Engineer: What is the target, and where is the site?

Analyst: It is the L-lactate utilization operon repressor from Eubacteriales. The site spans helices and loops near its N-terminus and further along the chain, mixing nonpolar and charged side chains. All structures and effects on binding here are computed, not measured.

Engineer: The target sequence is: MKFKAINTLSIKELFISQIEEMILSGELKPGDKLPTERELADEMNISKTIVHDGIRELARIGFLDVISRKGIYVADYTFTGNLETLLAVIRYRGDTLDPKMITSLLDVRIYLECPALEILCASRTEDDIARLEILQGDMKKALDTDIESFANTLFLYRRAIVSLSGNCISPMIMNAFFTASITAWTDYCEFIGRERTYQSLLQTTEYIRNRDATAAIHLFKEQIDQYRSHFEHPHVTDDPVAKTKGRNN

The starting 65-residue minibinder is: MSEEEERETQKRMLRELYERHKRYIRRRYGGRLSREEILELFERFLRINLGEAYVELFREIKDTV

In silico complex, binder last:
């Protein structure tokens, strides 16, 4: 069965993106009242149906509150948002390597991956080690590929640690965050270096084989802290285009 | 609405998105980026958040932004 290409251009998606940008930039603040759907349609010169559908989607995502007989308000999404709200924020902020966003994402990685390392080091089987060794081999093959392909091999290895530790939710969280913050993952790989990243995976697998959770966690946190420090110093605001172009080996 | 009118609406809305996102970029990086650097960052934003079709549409108008 062959699937035909779909025209992905959508005025509704552009409407949603504009409102998201206005909220995330602070142009629209929590509690602000938006114009009516008719007024928005007239101001933006688009159909009322598109505006209506876009508002419903923004409310579902968690950026707007539609209050019956009162109007449309910007949600206080930091308190009332859901996972889709969070992913939209990460997606919009991640591309420019916002230091607060990046350091927060690194904290989340620590929260998910360190307990997983503790569990896996205690529980690992020979089959678990064999699976990690396959993923190491995939990274070795990717050393000479583009940076996004290389970063994907790192992600798959780290996700396997979390999956093999037995948590049925955390790998799905990692999938969503990786997709929403791919620029941060590629920047991490460029900062650490591909060869050093590969050697660290080899060492991590050996710590897991030897059931040495303390050493595995220390190695992981040390690399995370090195990258975090890079974003907490003034040089983080250097040439962001050069960093994001994927000029790597 | 004709396909031509829809495309012009898409271009108009894409230009507005660019102008708003450019303000975010300038706040983030202190206004030190060249026009070409800002355009590259916006194209990356489009590819990640909306998809390649929007990058291609933006390239049709980028000489005018």
């Amino acid at each position: 069965m062959k699937f035909k290409a779909i025209n992905t251009l959508s005025i509704k998606e552009l409407f949603i993106s504009q409102i998201e940008e206005m909220i995330l930039s602070g142009e629209l603040k929590p509690g602000d009242k938006l114009p009516t759907e008719r007024e928005l349609a007239d101001e933006m010169n688009i159909s009322k149906t598109i505006v209506h559908d876009g508002i419903r989607e923004l409310a579902r995502i968690g950026f707007l509150d539609v209050i019956s007989r009162k109007g449309i308000y910007v949600a206080d999404y930091t308190f009332t948002g859901n996972l889709e709200t969070l992913l939209a924020v990460i997606r919009y902020r991640g591309d420019t390597l916002d230091p607060k966003m990046i350091t927060s994402l690194l904290d989340v990685r620590i929260y998910l991956e360190c307990p997983a390392l503790e569990i896996l080091c205690a529980s690992r089987t020979e089959d678990d080690i064999a699976r990690l060794e396959i993923l190491q081999g995939d990274m070795k093959k990717a050393l000479d590929t583009d940076i996004e392909s290389f970063a994907n091999t790192l992600f798959l290895y780290r996700r396997a640690i979390v999956s093999l530790s037995g948590n049925c939710i955390s790998p799905m969280i990692m999938n969503a965050f990786f997709t929403a913050s791919i620029t941060a993952w590629t920047d991490y790989c460029e900062f650490i270096g591909r060869e050093r990243t590969y050697q660290s995976l080899l060492q991590t697998t050996e710590y897991i084989r030897n059931r040495d959770a303390t050493a595995a966690i220390h190695l992981f946190k040390e690399q995370i802290d090195q990258y975090r420090s890079h974003f907490e110093h003034p040089h983080v605001t250097d040439d962001p285009v050069a960093k994001t172009k994927g000029r790597n080996n | 609405m004709s396909e031509e009118e829809e495309r012009e609406t898409q271009k108009r809305m894409l230009r507005e998105l660019y102008e708003r996102h450019k303000r975010y970029i300038r706040r983030r990086y202190g206004g030190r980026l060249s026009r070409e650097e800002i355009l590259e960052l916006f194209e990356r934003f489009l590819r990640i958040n909306l998809g390649e079709a929007y990058v291609e549409l933006f390239r049709e108008i980028k000489d005018t932004v």

Round one is H21R/L41F, on a design with no reliable placement on the target. Is the variant affinity-enhancing, affinity-reducing or neutral?

Analyst: Strongly affinity-enhancing, by prediction, and it becomes the parent sequence. Binder Arg21, in helix 1, forms salt bridges with target Glu21 and Asp95 and hydrogen-bonds to the Tyr92 backbone, despite target Arg93 nearby. Binder Phe41, in helix 2, meets target Thr96 and Val241. Bridging two acids plausibly anchors the helix, though neither substitution is isolated.

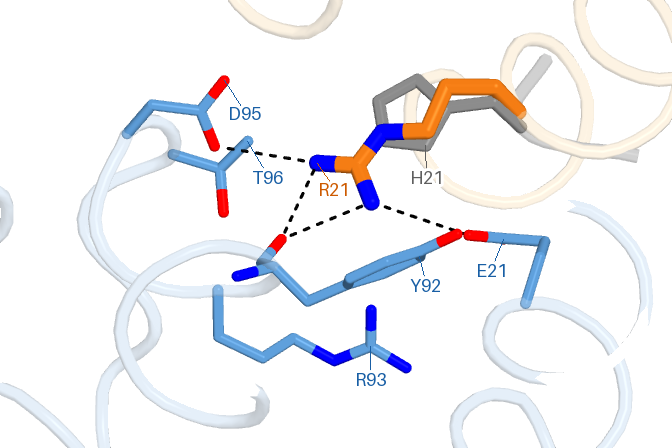
H21R is shown with target Glu21, Tyr92 and Asp95, the old side chain gray, the new orange and target residues blue. In every panel, a dashed line is a polar contact in that particular model; the discussion ignores those that don't recur across predictions.

Engineer: In E6M/R32Y, binder Glu6 touches target Ile11, while loop residue Arg32 has no lasting partner. Does this undermine what the parent sequence does well?

Analyst: No, predicted binding keeps pace, and the parent sequence stays. Binder Met6 still touches target Ile11, and binder Tyr32 picks up target Pro240 as binder Leu33 loses it, apparently an even trade.

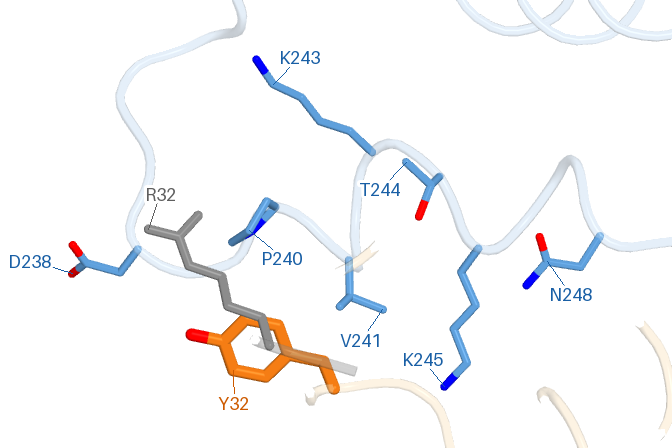
R32Y is shown with target Pro240 and Val241.

Engineer: Binder Arg12 hydrogen-bonds to the backbone of target Met44 and Asn45, and binder Arg44 grazes target Asp95. True or false: R12K/R44K makes a weaker binder.

Analyst: True, it is predicted to be weaker and is dropped. Binder Lys44 hydrogen-bonds to target Thr183, but Lys12 holds nothing. Lysine keeps the charge yet probably cannot span two backbone carbonyls as arginine can.

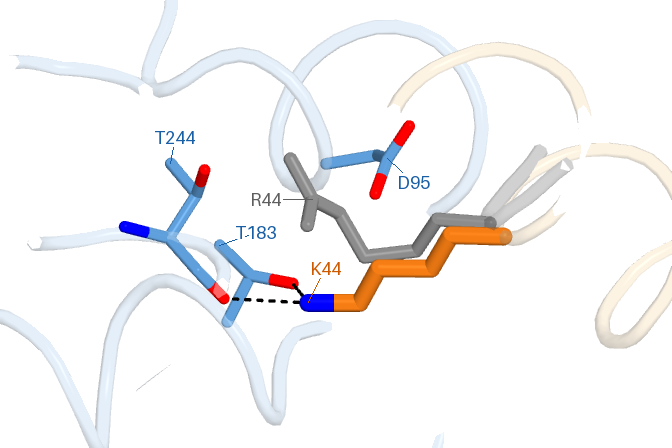
R44K is shown with target Asp95 and Thr183.

Engineer: Binder Arg23 and Arg44 only brush target Glu27 and Asp95, respectively. Does R23Y/R44E weaken or strengthen the grip?

Analyst: It greatly weakens the modelled grip and is discarded. The binder no longer settles anywhere convincingly. Removing two positive charges and adding an acid near target Asp95 may spoil the electrostatic match.

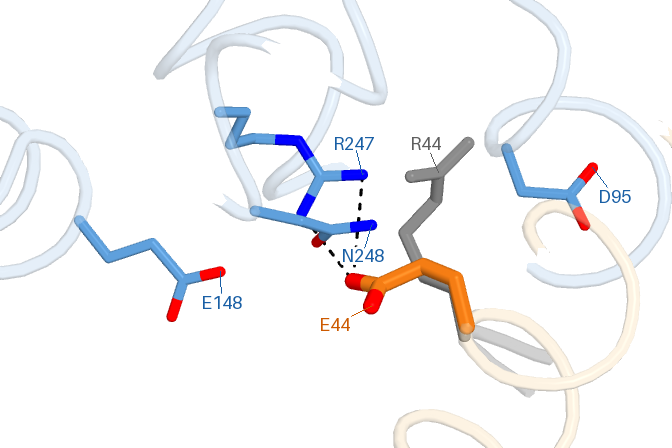
R44E is shown with target Asp95 and Glu148.

Engineer: Binder Arg7 skims target Leu9, and binder Tyr29 rests on target Thr96, bonding to its backbone. Up, down or flat: binding after R7S/Y29R?

Analyst: Flat, as computed, so the parent sequence stands. Binder Ser7 has no regular partner, while Arg29 keeps the backbone bond and touches target Leu97, suggesting the ring is dispensable.

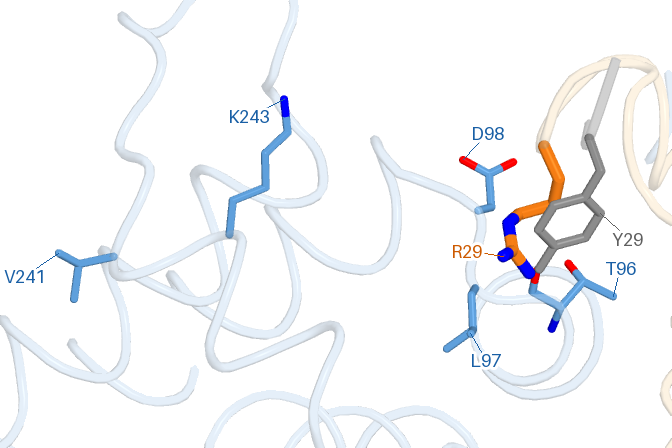
Y29R is shown with target Thr96 and Leu97.

Engineer: R21E/F41Y changes the arginine bridging target Glu21 and Asp95 and the ring against target Thr96 and Val241. Is binding increased, decreased or unchanged?

Analyst: Predicted binding is sharply decreased, and the pair is rejected. Both salt bridges vanish, and the binder's new Glu21 faces the target's Glu21. Binder Tyr41 retains only target Thr96. Charge repulsion is the likeliest cause.

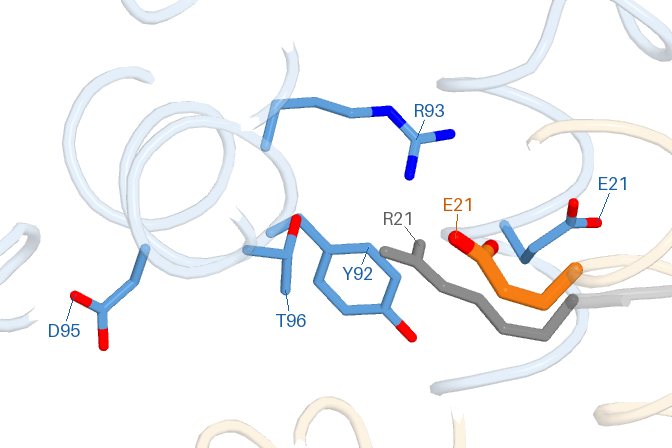
R21E is shown with target Glu21 and Asp95.

Engineer: R21E/Y29P replaces that same bridging arginine and the tyrosine on target Thr96. How would you classify this variant?

Analyst: Strongly affinity-reducing in the prediction, so it is left behind. The two glutamates meet again, and binder Pro29 touches target Pro234 instead of Thr96. Proline may distort the helix, but the shared substitution points toward the charge reversal.

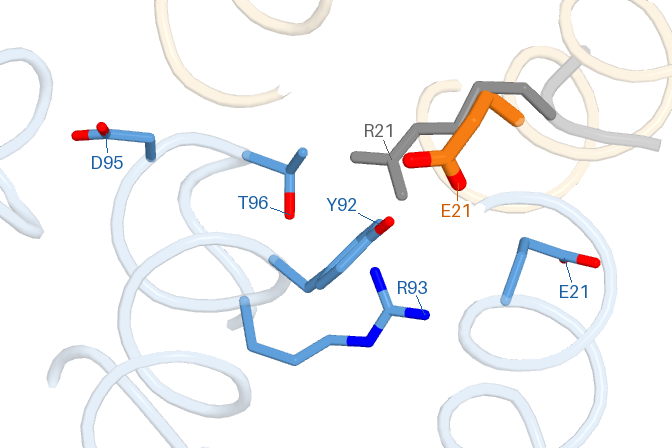
R21E is shown with target Glu21, Arg93 and Asp95.

Engineer: Binder Glu16 grazes target Gln18, while binder Arg28 bonds to the target's Leu97 backbone and lies against Pro99. Does E16Y/R28D undermine the parent sequence?

Analyst: Yes, it undermines predicted binding and is not kept. Binder Tyr16 remains peripheral. Binder Asp28 gains a salt bridge to target Arg93, but the old loop contacts go, as does binder Tyr24's hydrogen bond to target Thr96. The bridge seemingly cannot repay those losses.

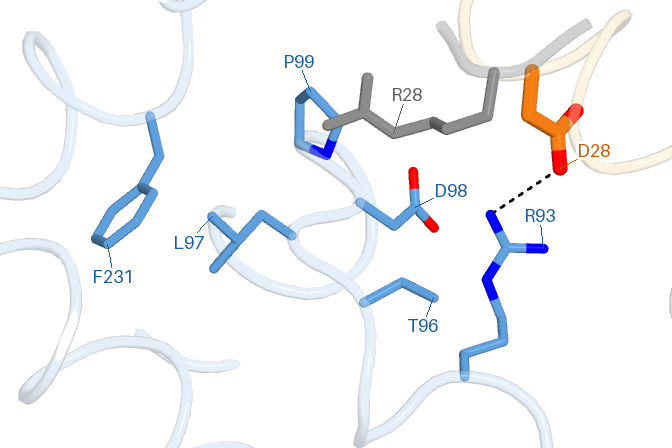
R28D is shown with target Arg93, Leu97 and Pro99.

Engineer: Binder Met13 nestles among target Ile11, Leu14, Phe15 and Ile46, whereas binder Leu39 has no consistent contact. True or false: M13W/L39I weakens binding.

Analyst: True, it is expected to be far weaker and is discarded. No dependable binding arrangement remains. Rigid, bulky tryptophan probably overfills a pocket that suits flexible methionine.

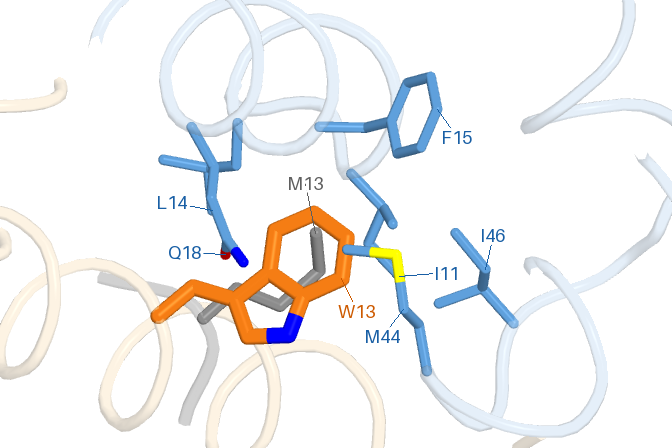
M13W is shown with target Ile11, Leu14, Phe15 and Ile46.

Engineer: E6R/R21I replaces the glutamate touching target Ile11 and the arginine between the target's two acids. Is the grip weakened or strengthened?

Analyst: Severely weakened, by prediction, so the parent sequence stays. The binder loses its defined placement. Isoleucine cannot form salt bridges, which suggests that merely avoiding repulsion is insufficient, although binder Arg6 may contribute.

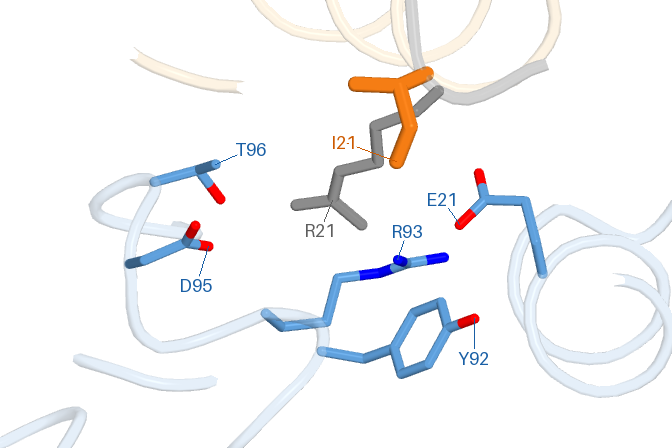
R21I, laid onto the earlier design's pose, is shown with target Glu21, Tyr92 and Asp95.

Engineer: Binder Gln10 lies against target Leu9, Ile11 and Leu14, and binder Tyr29 holds target Thr96. Up, down or flat after Q10L/Y29E?

Analyst: Predicted binding is up, and this becomes the parent sequence. Binder Leu10 keeps those neighbours and adds target Ser10. Binder Glu29 disengages, while binder Arg28 gains a hydrogen bond to target Thr96. Leucine likely suits the nonpolar patch better than a polar amide, though the gain belongs to the pair.

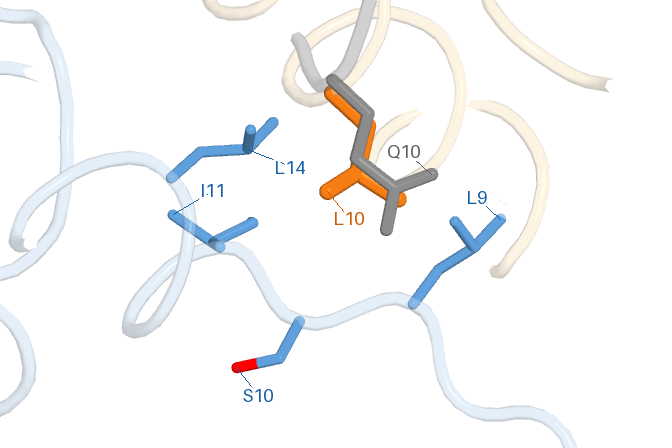
Q10L is shown with target Leu9, Ser10, Ile11 and Leu14.

Engineer: Binder Leu14 now touches the target's Leu14, and binder Arg44 leans on target Asp95. Does L14Y/R44Y leave binding increased, decreased or unchanged?

Analyst: Greatly decreased, as modelled, and neither is kept. No trustworthy complex emerges. Crowding at binder position 14, lost positive charge near target Asp95, or both could be responsible.

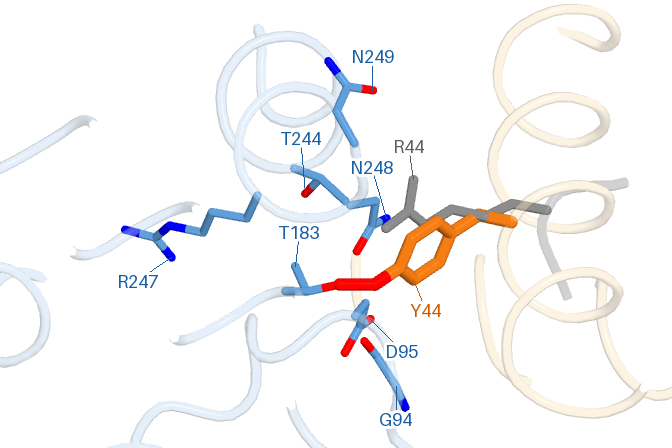
R44Y is shown with target Gly94, Asp95 and Thr183.

Engineer: Binder Leu17 contacts target Ser17, Gln18 and Glu21, and binder Ile48 touches target Asp95. Is L17F/I48R affinity-enhancing, affinity-reducing or neutral?

Analyst: Neutral, by prediction, so it is not adopted. Binder Phe17 keeps target Ser17 and Glu21 but loses a backbone hydrogen bond to Gln18. Binder Arg48 pairs with target Asp95 and bonds to the Arg91 backbone. The cost of burying a charge may offset these gains.

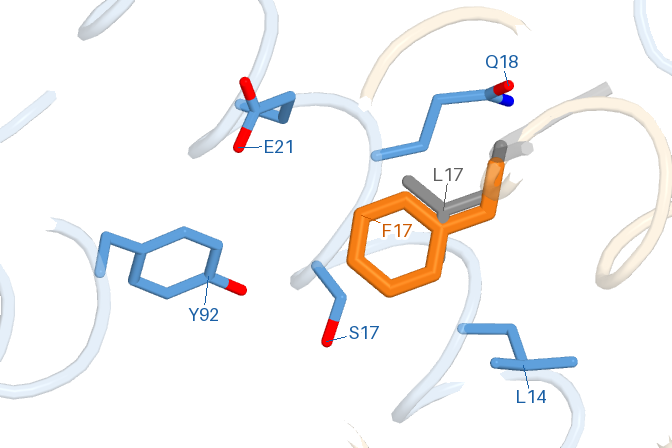
L17F is shown with target Ser17, Gln18 and Glu21.

Engineer: L14Y/E29Q changes the leucine against target Leu14 and the unengaged binder Glu29. Does it undermine the parent sequence?

Analyst: Yes, computed binding falls steeply, and it is dropped. Binder Gln29 bonds to the target's Thr96 backbone and Tyr14 still reaches target Leu14, but binder Leu10 loses target Leu9 and Leu14. Both L14Y variants fare badly, suggesting the larger ring disrupts neighbouring packing.

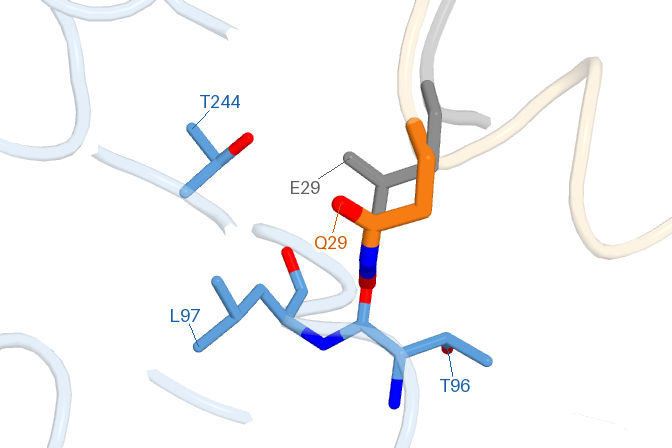
E29Q, with the old binder laid onto the new pose, is shown with target Thr96 and Leu97.

Engineer: Binder Arg12 still bonds to target Met44 and Asn45, while binder Phe41 currently lacks a stable partner. True or false: R12P/F41A makes a weaker binder.

Analyst: True, predicted binding weakens, and the parent sequence stands. Neither new residue engages the target. Lost backbone bonds may explain it, possibly with proline straining helix 1.

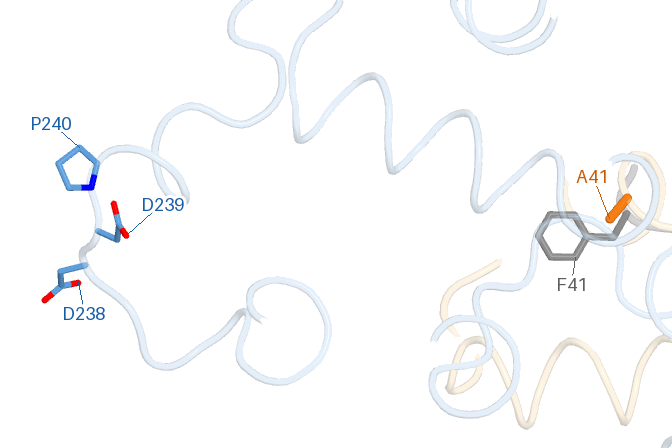
F41A is shown with target Asp238, Asp239 and Pro240.

Engineer: Binder Arg20 touches target Gln18 and Met22 and forms a salt bridge with Glu27, while binder Glu29 remains free. Does R20K/E29F weaken or strengthen the grip?

Analyst: It strengthens the predicted grip and becomes the parent sequence. Binder Lys20 keeps only target Met22, Phe29 covers target Thr96, and binder Met13 and Leu17 gain contacts with target Gln18. Improved packing may outweigh the lost salt bridge, but the substitutions cannot be credited separately.

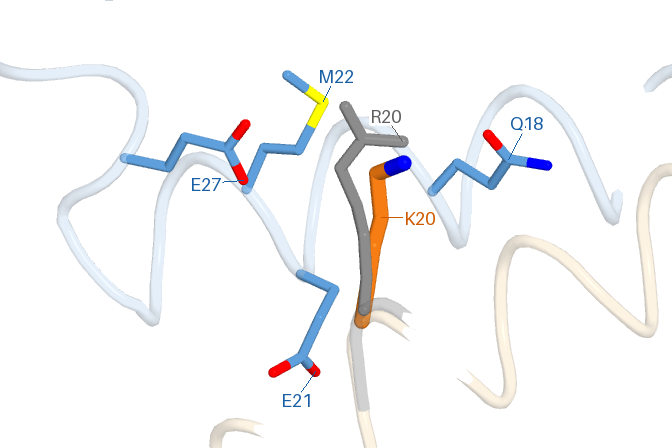
R20K is shown with target Gln18, Met22 and Glu27.

Engineer: Binder Thr9 touches target Ile11, and binder Tyr24 lies against target Arg93 and Thr96, hydrogen-bonding to the latter. Up, down or flat after T9S/Y24I?

Analyst: Far down, as computed, so it is rejected. Binder Ser9 hardly reaches target Ile11, and Ile24 shifts to target Glu21 and Ser25. Isoleucine presumably lacks the reach and hydroxyl to hold target Thr96.

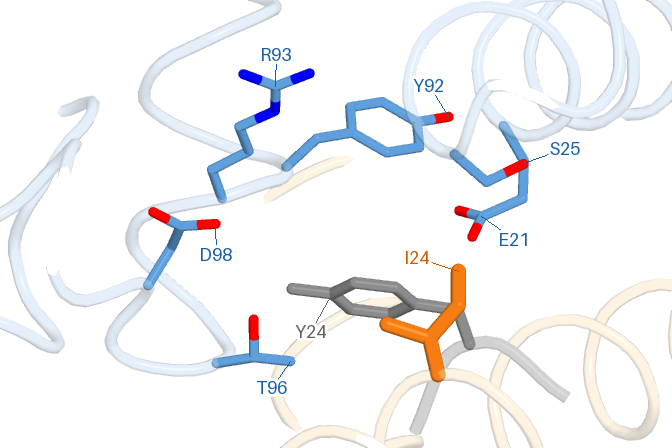
Y24I is shown with target Glu21, Ser25, Arg93 and Thr96.

Engineer: R12M/R28T replaces the arginines bonding to the target backbone, one at Met44 and Asn45, the other at Thr96 and Leu97. Is binding increased, decreased or unchanged?

Analyst: Decreased, by prediction, and it is not kept. Binder Met12 finds no lasting contact, and Thr28 simply touches target Asp98. Losing the backbone bonds is the probable cost.

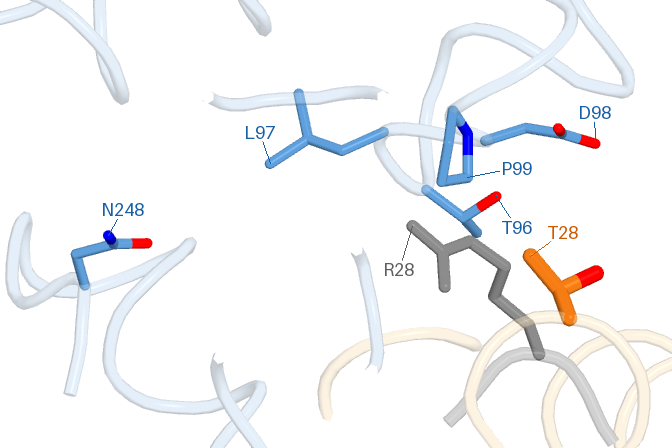
R28T is shown with target Thr96, Leu97 and Asp98.

Engineer: Which design is best overall?

Analyst: The one carrying Q10L/R20K/H21R/Y29F/L41F. It has a confidently modelled interface and is predicted to bind far better than the start.

Its sequence is: MSEEEERETLKRMLRELYEKRKRYIRRRFGGRLSREEILEFFERFLRINLGEAYVELFREIKDTV

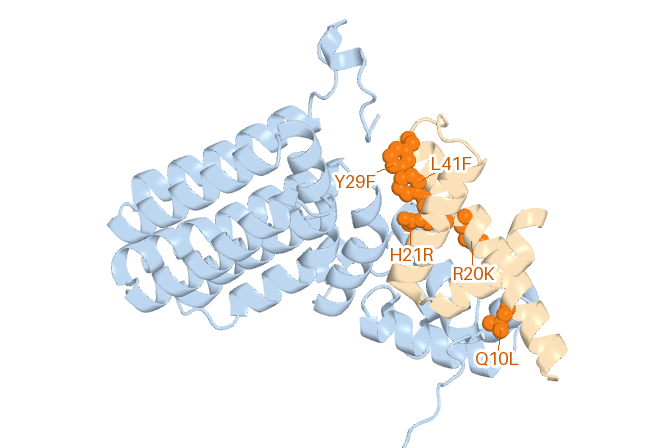
The final complex shows the target pale blue, the binder pale orange and side chains differing from the start as orange spheres.

Engineer: What does this target want from a binder?

Analyst: Allowing for the substitutions coming in pairs, the predictions favor an interface carried mainly by helix 1. Binder Leu10, Met13 and Leu14 supply moderately sized nonpolar side chains for the patch around target Ile11 and Leu14. Binder Arg21 bridges target Glu21 and Asp95, binder Tyr24 offers a ring and hydroxyl to target Thr96, and binder Arg12 and Arg28 reach the target backbone. Helices 2 and 3 add support, including binder Arg44 against target Asp95. Binder position 29 is more tolerant, with phenylalanine in the best design.

The predictions disfavor large aromatics at binder positions 13 and 14, acids at 21, 28 and 44, and replacing Arg12 or Tyr24. Nor do they reward every new salt bridge, especially one gained at the expense of backbone hydrogen bonds.